The starting design is a 118-residue nanobody that lies across a mostly helical face of a putative TetR-family transcriptional regulator from Paenibacillaceae.

Target: MTLKSRELMIEGAVKLLGQRGVHAASFTEIMKATGAPRGSIYHHFPEGKDQLVKEAVELAGKRAISFLNTLEGQPAEIVAEKFISLWRMLLSHSNFEMGCSVLAVTVESDSSDLLEQAAAVFQQWSDHLTALLNAGGLDLAKAKGLANVIIASCEGAVAISRAQKSFDTFDMVAEQLLIMIKSVSNPHQETK

Starting nanobody: QVQLVESGGGLVQAGGSLRLSCVVSGSISGLALMGWYRQAPGKQRELVAAIIDESNINYVDSVKGRFTISKDNAKKTVYLQMNSLKPEDTADYFCNLQGLLFGGEEVWGQGTQVTVSS

Backbone model:
């Protein structure tokens, strides 16, 4: 019961960060979104809003890792395709009302603790995607480069598409990323 | 509280079929990643199949073409159809649910035993 309340508060913060940014992820807004009692919020997050936001960023980071873990053993092209599709689902299931909660912290926060947490999340995503692409057939240096291009491009594509309320930009970016990984995976087929 | 209840395990001869079911009780908020995992004695738990929706399904190589994961949102149930079963498929099979976007905690079922005899 208490654990479910704490998890609901963190989930509410992930959502608010993605929808409205860092300043909207207040205890007041969390109480409205979750129905959590005020005493419970202060009990679970005695260090305040920054503690809640930091844990929300950590949770959002783990969600992408959990999805990546289901792609273990797949060819690099499939890994990239499925990872990119996760970002598309963020837009489709939110009806373009959510961006990435980690990016929201990255661009809006002055807190060194929150920026360090966001940096750790991006590093975790980069490391996991690199490992999957490498296991899926790319040499390590290419896998690392492409992992970072894919992450940065998906972040930008989601941000732009959220503003446009359309998949047009996202789908163009996704197409180019998949062409890029196919080219690196099969260099002797470049003429096709 | 979200809970997962597996059923459908049992003893089957090699070449046979079983259908596992995982019923979700409680509220699922947002998008969820659901999957079947298995653990043979003395081995680490490994992914068998994962599903978000009809366009986002993954299988481990050893079961491709033999196993099918599917989802019935109205019944809040995930199925694993296991065909052409082999003795190496013998394991405890666990259902897993994990929130992806807005969703909540990770939840495991208690498991269901599948034994494939030669």
């Amino acid at each position: 019961m208490t654990l479910k309340s704490r998890e609901l508060m963190i989930e509410g913060a992930v959502k608010l960060l993605g929808q409205r940014g860092v300043h909207a992820a207040s205890f007041t807004e969390i109480m409205k979104a979750t129905g959590a009692p005020r005493g419970s919020i202060y009990h679970h997050f005695p260090e305040g809003k920054d503690q809640l936001v930091k844990e929300a960023v950590e949770l959002a980071g783990k969600r992408a890792i959990s999805f990546l873990n289901t792609l273990e053993g797949q060819p690099a092209e499939i890994v990239a395709e499925k990872f990119i599709s996760l970002w598309r689902m963020l837009l489709s299931h939110s009806n373009f009302e959510m961006g990435c909660s980690v990016l929201a912290v990255t661009v809006e926060s002055d807190s060194s603790d929150l920026l360090e947490q966001a940096a750790a999340v991006f590093q975790q995503w980069s490391d996991h995607l690199t490992a999957l692409l490498n296991a899926g057939g790319l040499d390590l240096a290419k896998a690392k480069g492409l992992a970072n291009v894919i992450i940065a491009s998906c972040e930008g594509a989601v941000a732009i598409s959220r503003a446009q309320k359309s998949f047009d930009t996202f789908d163009m970016v996704a197409e180019q990323l998949l062409i890029m990984i196919k080219s690196v995976s099969n260099p002797h087929q470049e003429t096709k | 509280q979200v809970q997962l209840v597996e059923s459908g395990g049992g003893l089957v001869q090699a070449g046979g079929s079983l259908r596992l079911s995982c019923v979700v009780s409680g509220s699922i908020s947002g998008l969820a990643l659901m999957g079947w995992y298995r653990q043979a004695p003395g081995k680490q738990r490994e992914l068998v199949a994962a599903i978000i929706d009809e366009s986002n399904i993954n299988y481990v190589d050893s079961v491709k073409g033999r196993f099918t994961i599917s989802k019935d949102n109205a019944k809040k149930t995930v199925y694993l159809q296991m065909n052409s079963l082999k003795p190496e498929d013998t394991a405890d099979y666990f259902c897993n649910l994990q929130g992806l976007l807005f969703g909540g905690e990770e939840v495991w079922g208690q498991g269901t035993q599948v034994t494939v005899s030669s």

The structures and binding effects described here are a model's predictions, plausible but unmeasured. Numbering is sequential along each chain and follows no antibody scheme.

The binder's CDR1 and CDR2 place Leu31 and Ile52 against target Met89, while its Leu33, Leu47 and Ala50 gather around target Thr70. In CDR3, Leu101 rests on target Leu90 and His93, and Phe102 reaches target Lys15, Ser94 and Met98. Each variant is compared with its parent, the best design so far.

## Variant 1: positions 56 and 98

N56M+Q98I comes out far ahead in the prediction and becomes the parent. Binder Met56 trades asparagine's hydrogen bond to target Ser85 for broader packing across target Phe67, Lys82, Ser85 and Met89, and its CDR2 neighbours gain hydrogen bonds to target Lys82 and Thr70. Binder Ile98 loses glutamine's bond to target Ser66. A better-seated CDR2 is a plausible cause, although neither mutation is tested alone.

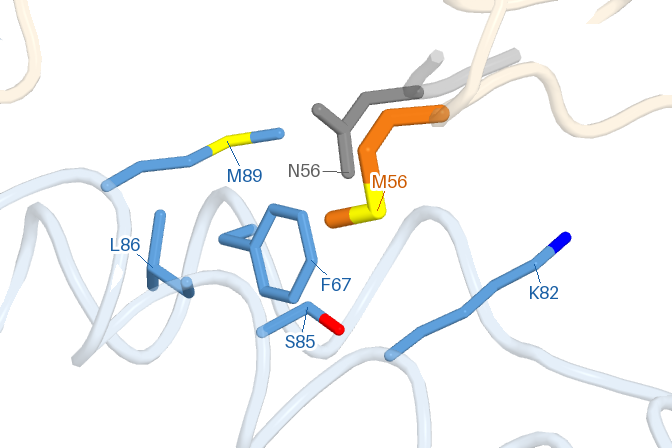
N56M, with the old side chain gray, the new one orange, and target residues including Phe67 and Met89 blue. These views use one predicted model apiece and draw its polar contacts as dashes; some don't hold up in repeat predictions, and the text doesn't count them.

## Variant 2: positions 98 and 105

I98E+E105N underperforms in silico. Binder Glu98 replaces glancing contacts with a salt bridge to target Arg63 and a hydrogen bond to target Ser66. Binder Asn105 removes a negative charge near target Glu11 and bonds to target Glu7. These apparent gains do not explain the result, though desolvating Glu98 may be costly.

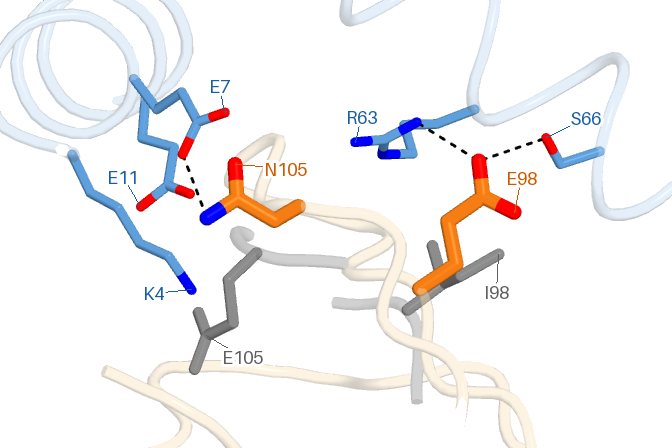
I98E+E105N with target Glu7, Glu11, Arg63 and Ser66.

## Variant 3: positions 56, 57 and 101

The calculation strongly disfavors M56I+I57K+L101I. In the binder, Ile56 loses methionine's contact with target Lys82, Lys57 keeps the existing backbone bond there, and Ile101 leaves target His93 while gaining a backbone bond to target Arg63. Side chains that branch near the backbone may fit these sites poorly.

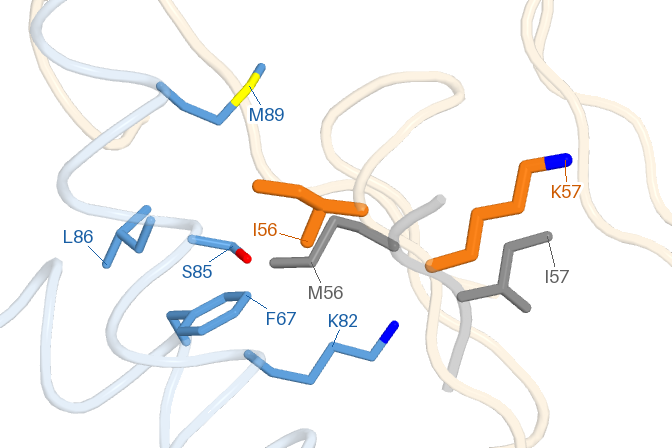
M56I+I57K with target Phe67, Lys82 and Met89.

## Variant 4: positions 33 and 100

L33I+L100H is much less likely to bind, by the model. In the parent, Leu33 rests on target Thr70 and Leu100 grazes target Arg63 and Leu86. The variant cannot be placed reliably, so the effects of altered branching and added polarity remain unresolved.

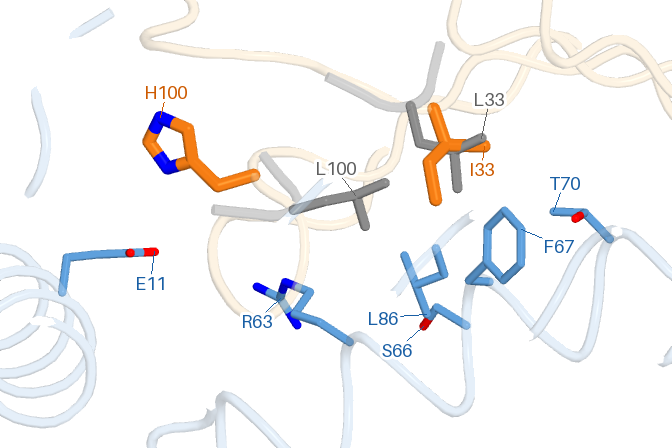
L33I+L100H with target Arg63, Thr70 and Leu86.

## Variant 5: positions 103 to 105

G103I+G104R+E105I falls far behind in the prediction. Binder Ile103 only skims the surface despite its bulk, and Ile105 finds no lasting partner. Binder Arg104 lies against target Glu11 and Leu59, its backbone bond switching from target Arg63 to Glu11. Replacing both glycines with large residues may strain the loop.

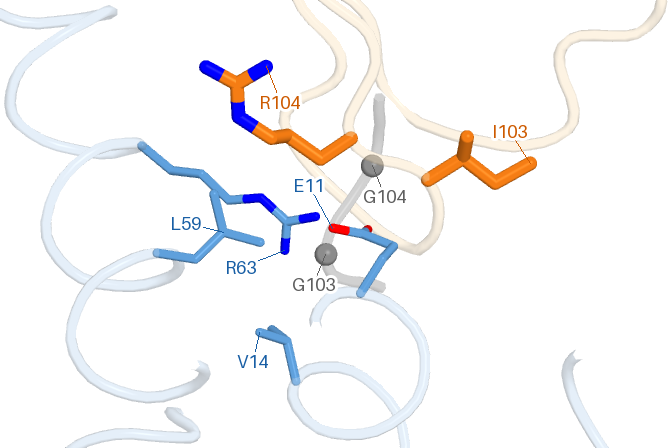
G103I+G104R with target Glu11, Leu59 and Arg63.

## Variant 6: positions 55, 102 and 103

S55R+F102Y+G103A is computed to be favorable and is carried forward. Binder Ala103 settles against target Val14 and Leu59, which glycine only brushed. Binder Tyr102 keeps the contacts with target Lys15 and Met98 but not Ser94, and binder Arg55 has no persistent partner. A methyl group filling a small nonpolar space is an appealing explanation, but its effect is not isolated.

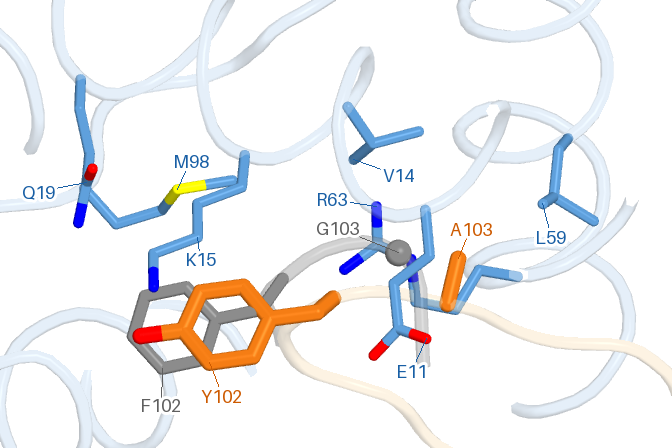
F102Y+G103A with target Val14, Lys15, Leu59 and Met98.

## Variant 7: positions 56 and 100

M56Q+L100F underperforms badly in silico and yields no dependable binding geometry. Glutamine puts a polar amide where the parent's Met56 meets target Phe67 and Met89, while phenylalanine enlarges the binder's lightly engaged Leu100. Either change could be responsible.

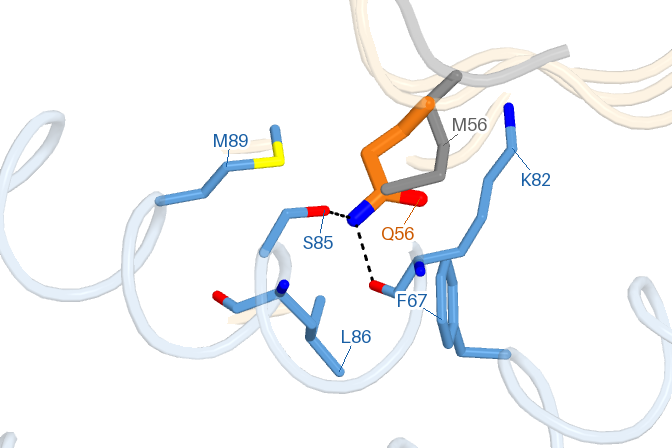
M56Q with target Phe67, Lys82, Ser85 and Met89.

## Variant 8: positions 33 and 101

L33I+L101D is computed to be highly unfavorable. Binder Ile33 retains leucine's contacts with target Phe67 and Thr70. Binder Asp101 forms hydrogen bonds to target His93 and Arg63 but gives up packing across target Leu90, His93, Ser94 and Met98. Polar bonds probably cannot replace that hydrophobic cover.

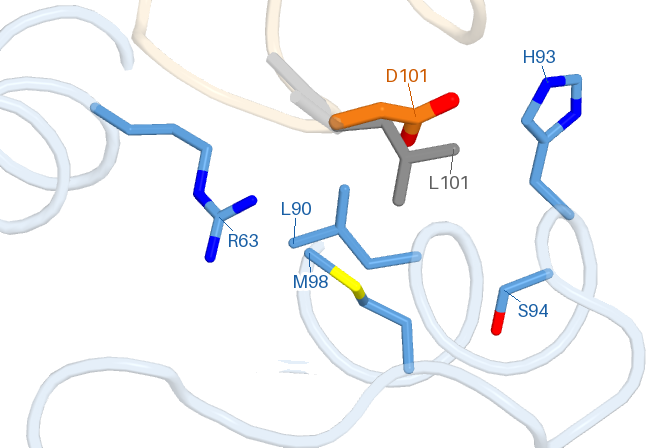
L101D with target Arg63, Leu90, His93 and Met98.

## Variant 9: position 102

By the model, Y102V is less likely to bind. Valine still touches target Lys15 but no longer reaches target Met98. The binder's Ala103 also loses target Leu59, and its Leu33 loses target Thr70. The aromatic ring seems to span this site and steady the loop.

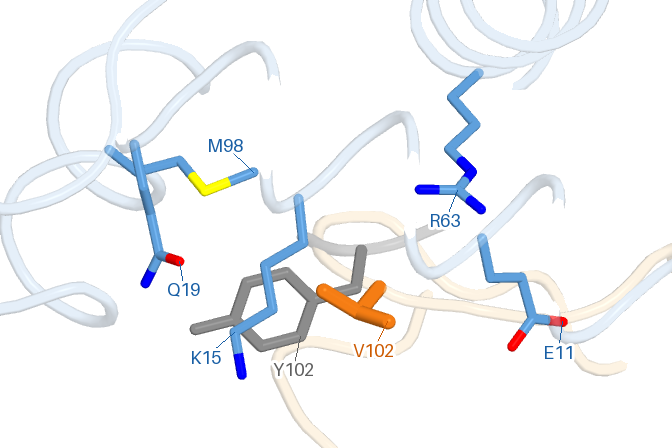
Y102V with target Lys15 and Met98.

## Variant 10: positions 33, 102 and 105

The prediction puts L33V+Y102R+E105V far behind, with no trustworthy placement. The mutations shorten a side chain on target Phe67 and Thr70, bring positive charge to the site beside target Lys15, and remove an acid near target Glu7. Lost packing and repulsion are both possible causes.

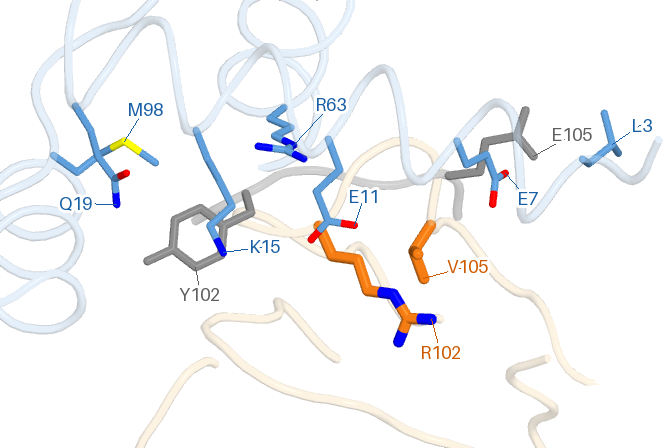
Y102R+E105V with target Glu7, Lys15 and Met98.

## Variant 11: positions 33, 101 and 104

L33Y+L101V+G104T is heavily disfavored by the calculation, and its contacts are uncertain. In the binder, Tyr33 might crowd target Phe67 and Thr70, Val101 might fall short of the patch around target Leu90, and Thr104 might stiffen the loop where glycine made no regular contact.

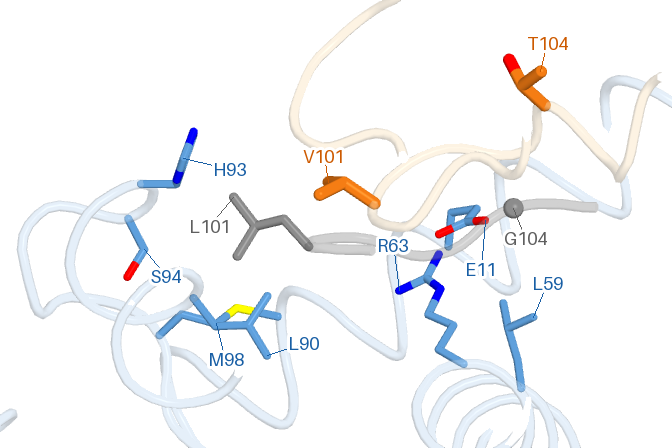
L101V+G104T with target Arg63, Leu90 and His93.

## Variant 12: positions 52, 99 and 102

In silico, I52L+G99T+Y102H greatly underperforms. Binder Leu52 keeps isoleucine's partners, and Thr99, like glycine, only grazes target Arg63. Binder His102 gains a backbone bond to that arginine but loses target Met98, while binder Ala103 leaves target Leu59. These losses echo Y102V, although they may not account for the larger setback.

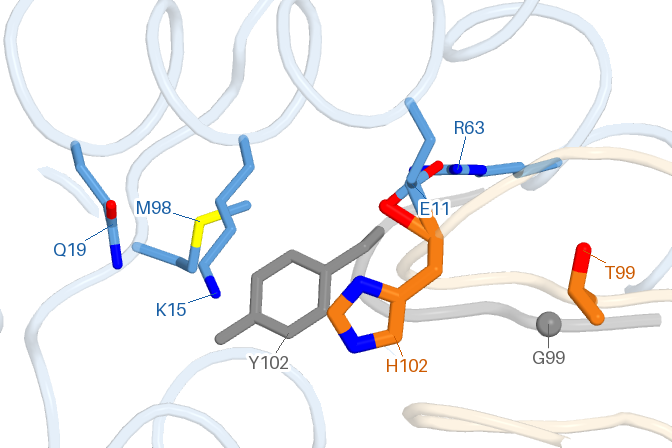
G99T+Y102H with target Lys15, Arg63 and Met98.

## Variant 13: position 105

E105R comes out behind in the prediction. Arginine turns a like-charge pairing with target Glu7 into a salt bridge and adds a backbone bond to target Glu11, yet binder Ala103 parts from target Leu59. Loop packing may matter more here than charge matching.

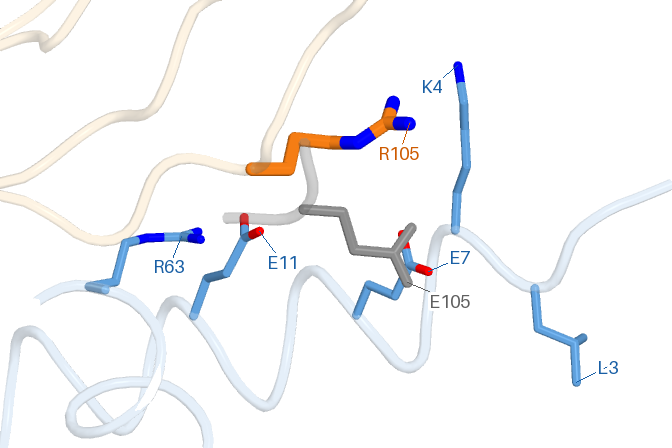
E105R with target Glu7 and Glu11.

## Variant 14: position 31

L31D makes binding far less likely, by the model. Leucine lies against target Met89 and His93, whereas aspartate hardly engages them, and a new contact between binder Leu100 and target Phe67 does not compensate. A short, charged group appears ill suited to covering methionine.

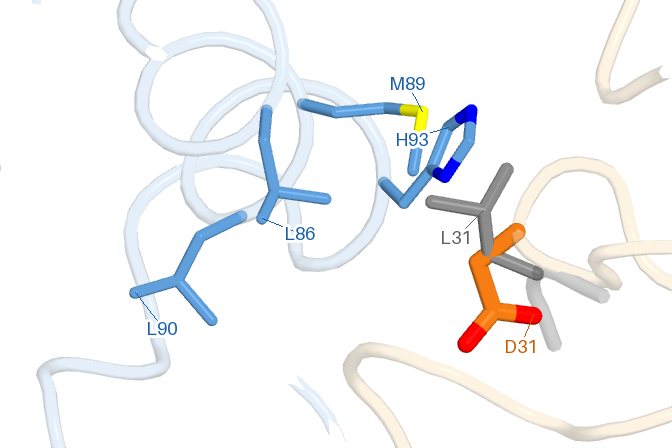
L31D with target Met89, Leu90 and His93.

## Variant 15: positions 31, 33 and 101

L31I+L33I+L101V is computed to be very unfavorable, and no reliable complex emerges. The parent's leucines cover a surface that includes target Phe67, Met89, Leu90 and His93. All the replacements are nonpolar, suggesting that shape and reach matter as well as hydrophobicity.

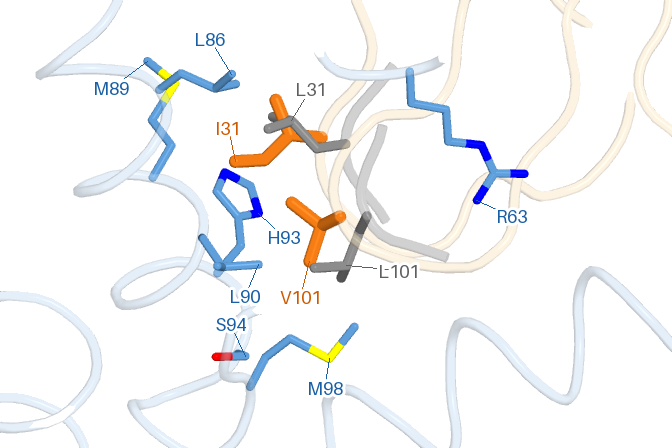
L31I+L101V with target Met89, Leu90, His93 and Met98.

## Variant 16: position 30

G30D outperforms the parent in silico and is kept. Glycine had no stable partner, but the binder's Ser29, Asp30 and Leu31 now make backbone hydrogen bonds to target His93, and Leu31 extends to target Leu90. Aspartate may favor a better CDR1 conformation, outweighing its proximity to target Glu11 and binder Leu33's lost contact with target Thr70.

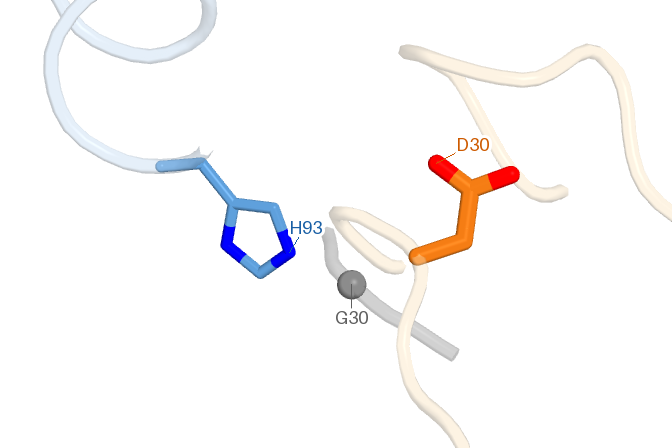
G30D with target His93.

## The resulting design

The best design carries G30D+S55R+N56M+Q98I+F102Y+G103A and comes out far ahead of the start, with a confidently predicted interface.

Final nanobody: QVQLVESGGGLVQAGGSLRLSCVVSGSISDLALMGWYRQAPGKQRELVAAIIDERMINYVDSVKGRFTISKDNAKKTVYLQMNSLKPEDTADYFCNLIGLLYAGEEVWGQGTQVTVSS

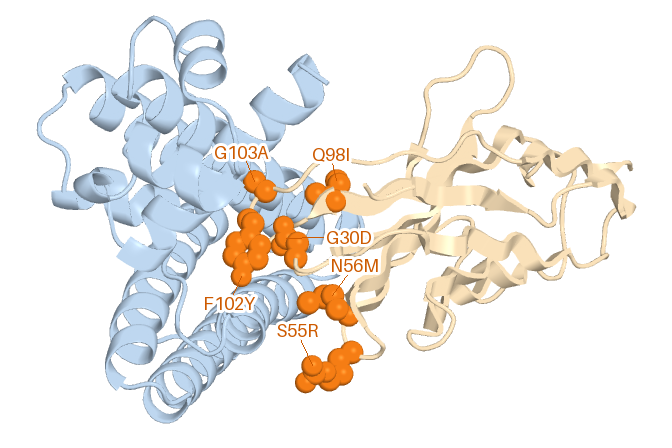
The final complex, with the target pale blue, the binder pale orange and the mutated side chains as orange spheres.

The predictions favor well-fitted nonpolar side chains supported by backbone hydrogen bonds to target Arg63, Lys82 and His93. Single mutations give the clearest guidance for the binder: leucine at 31 against target Met89, a large aromatic ring at 102 spanning target Lys15 and Met98, and aspartate over glycine at 30. Combined mutations point less firmly to methionine at 56 beside target Phe67, leucine at 101 over target Leu90, and alanine at 103 against target Val14 and Leu59.

The calculations disfavor variants that shorten these anchors, rebranch them or make them strongly polar. Every variant replacing binder Leu33 also falls far behind, though always alongside other mutations. New salt bridges from binder positions 98 and 105 appear only in disfavored variants, so the predictions favor preserving packing over pairing charges.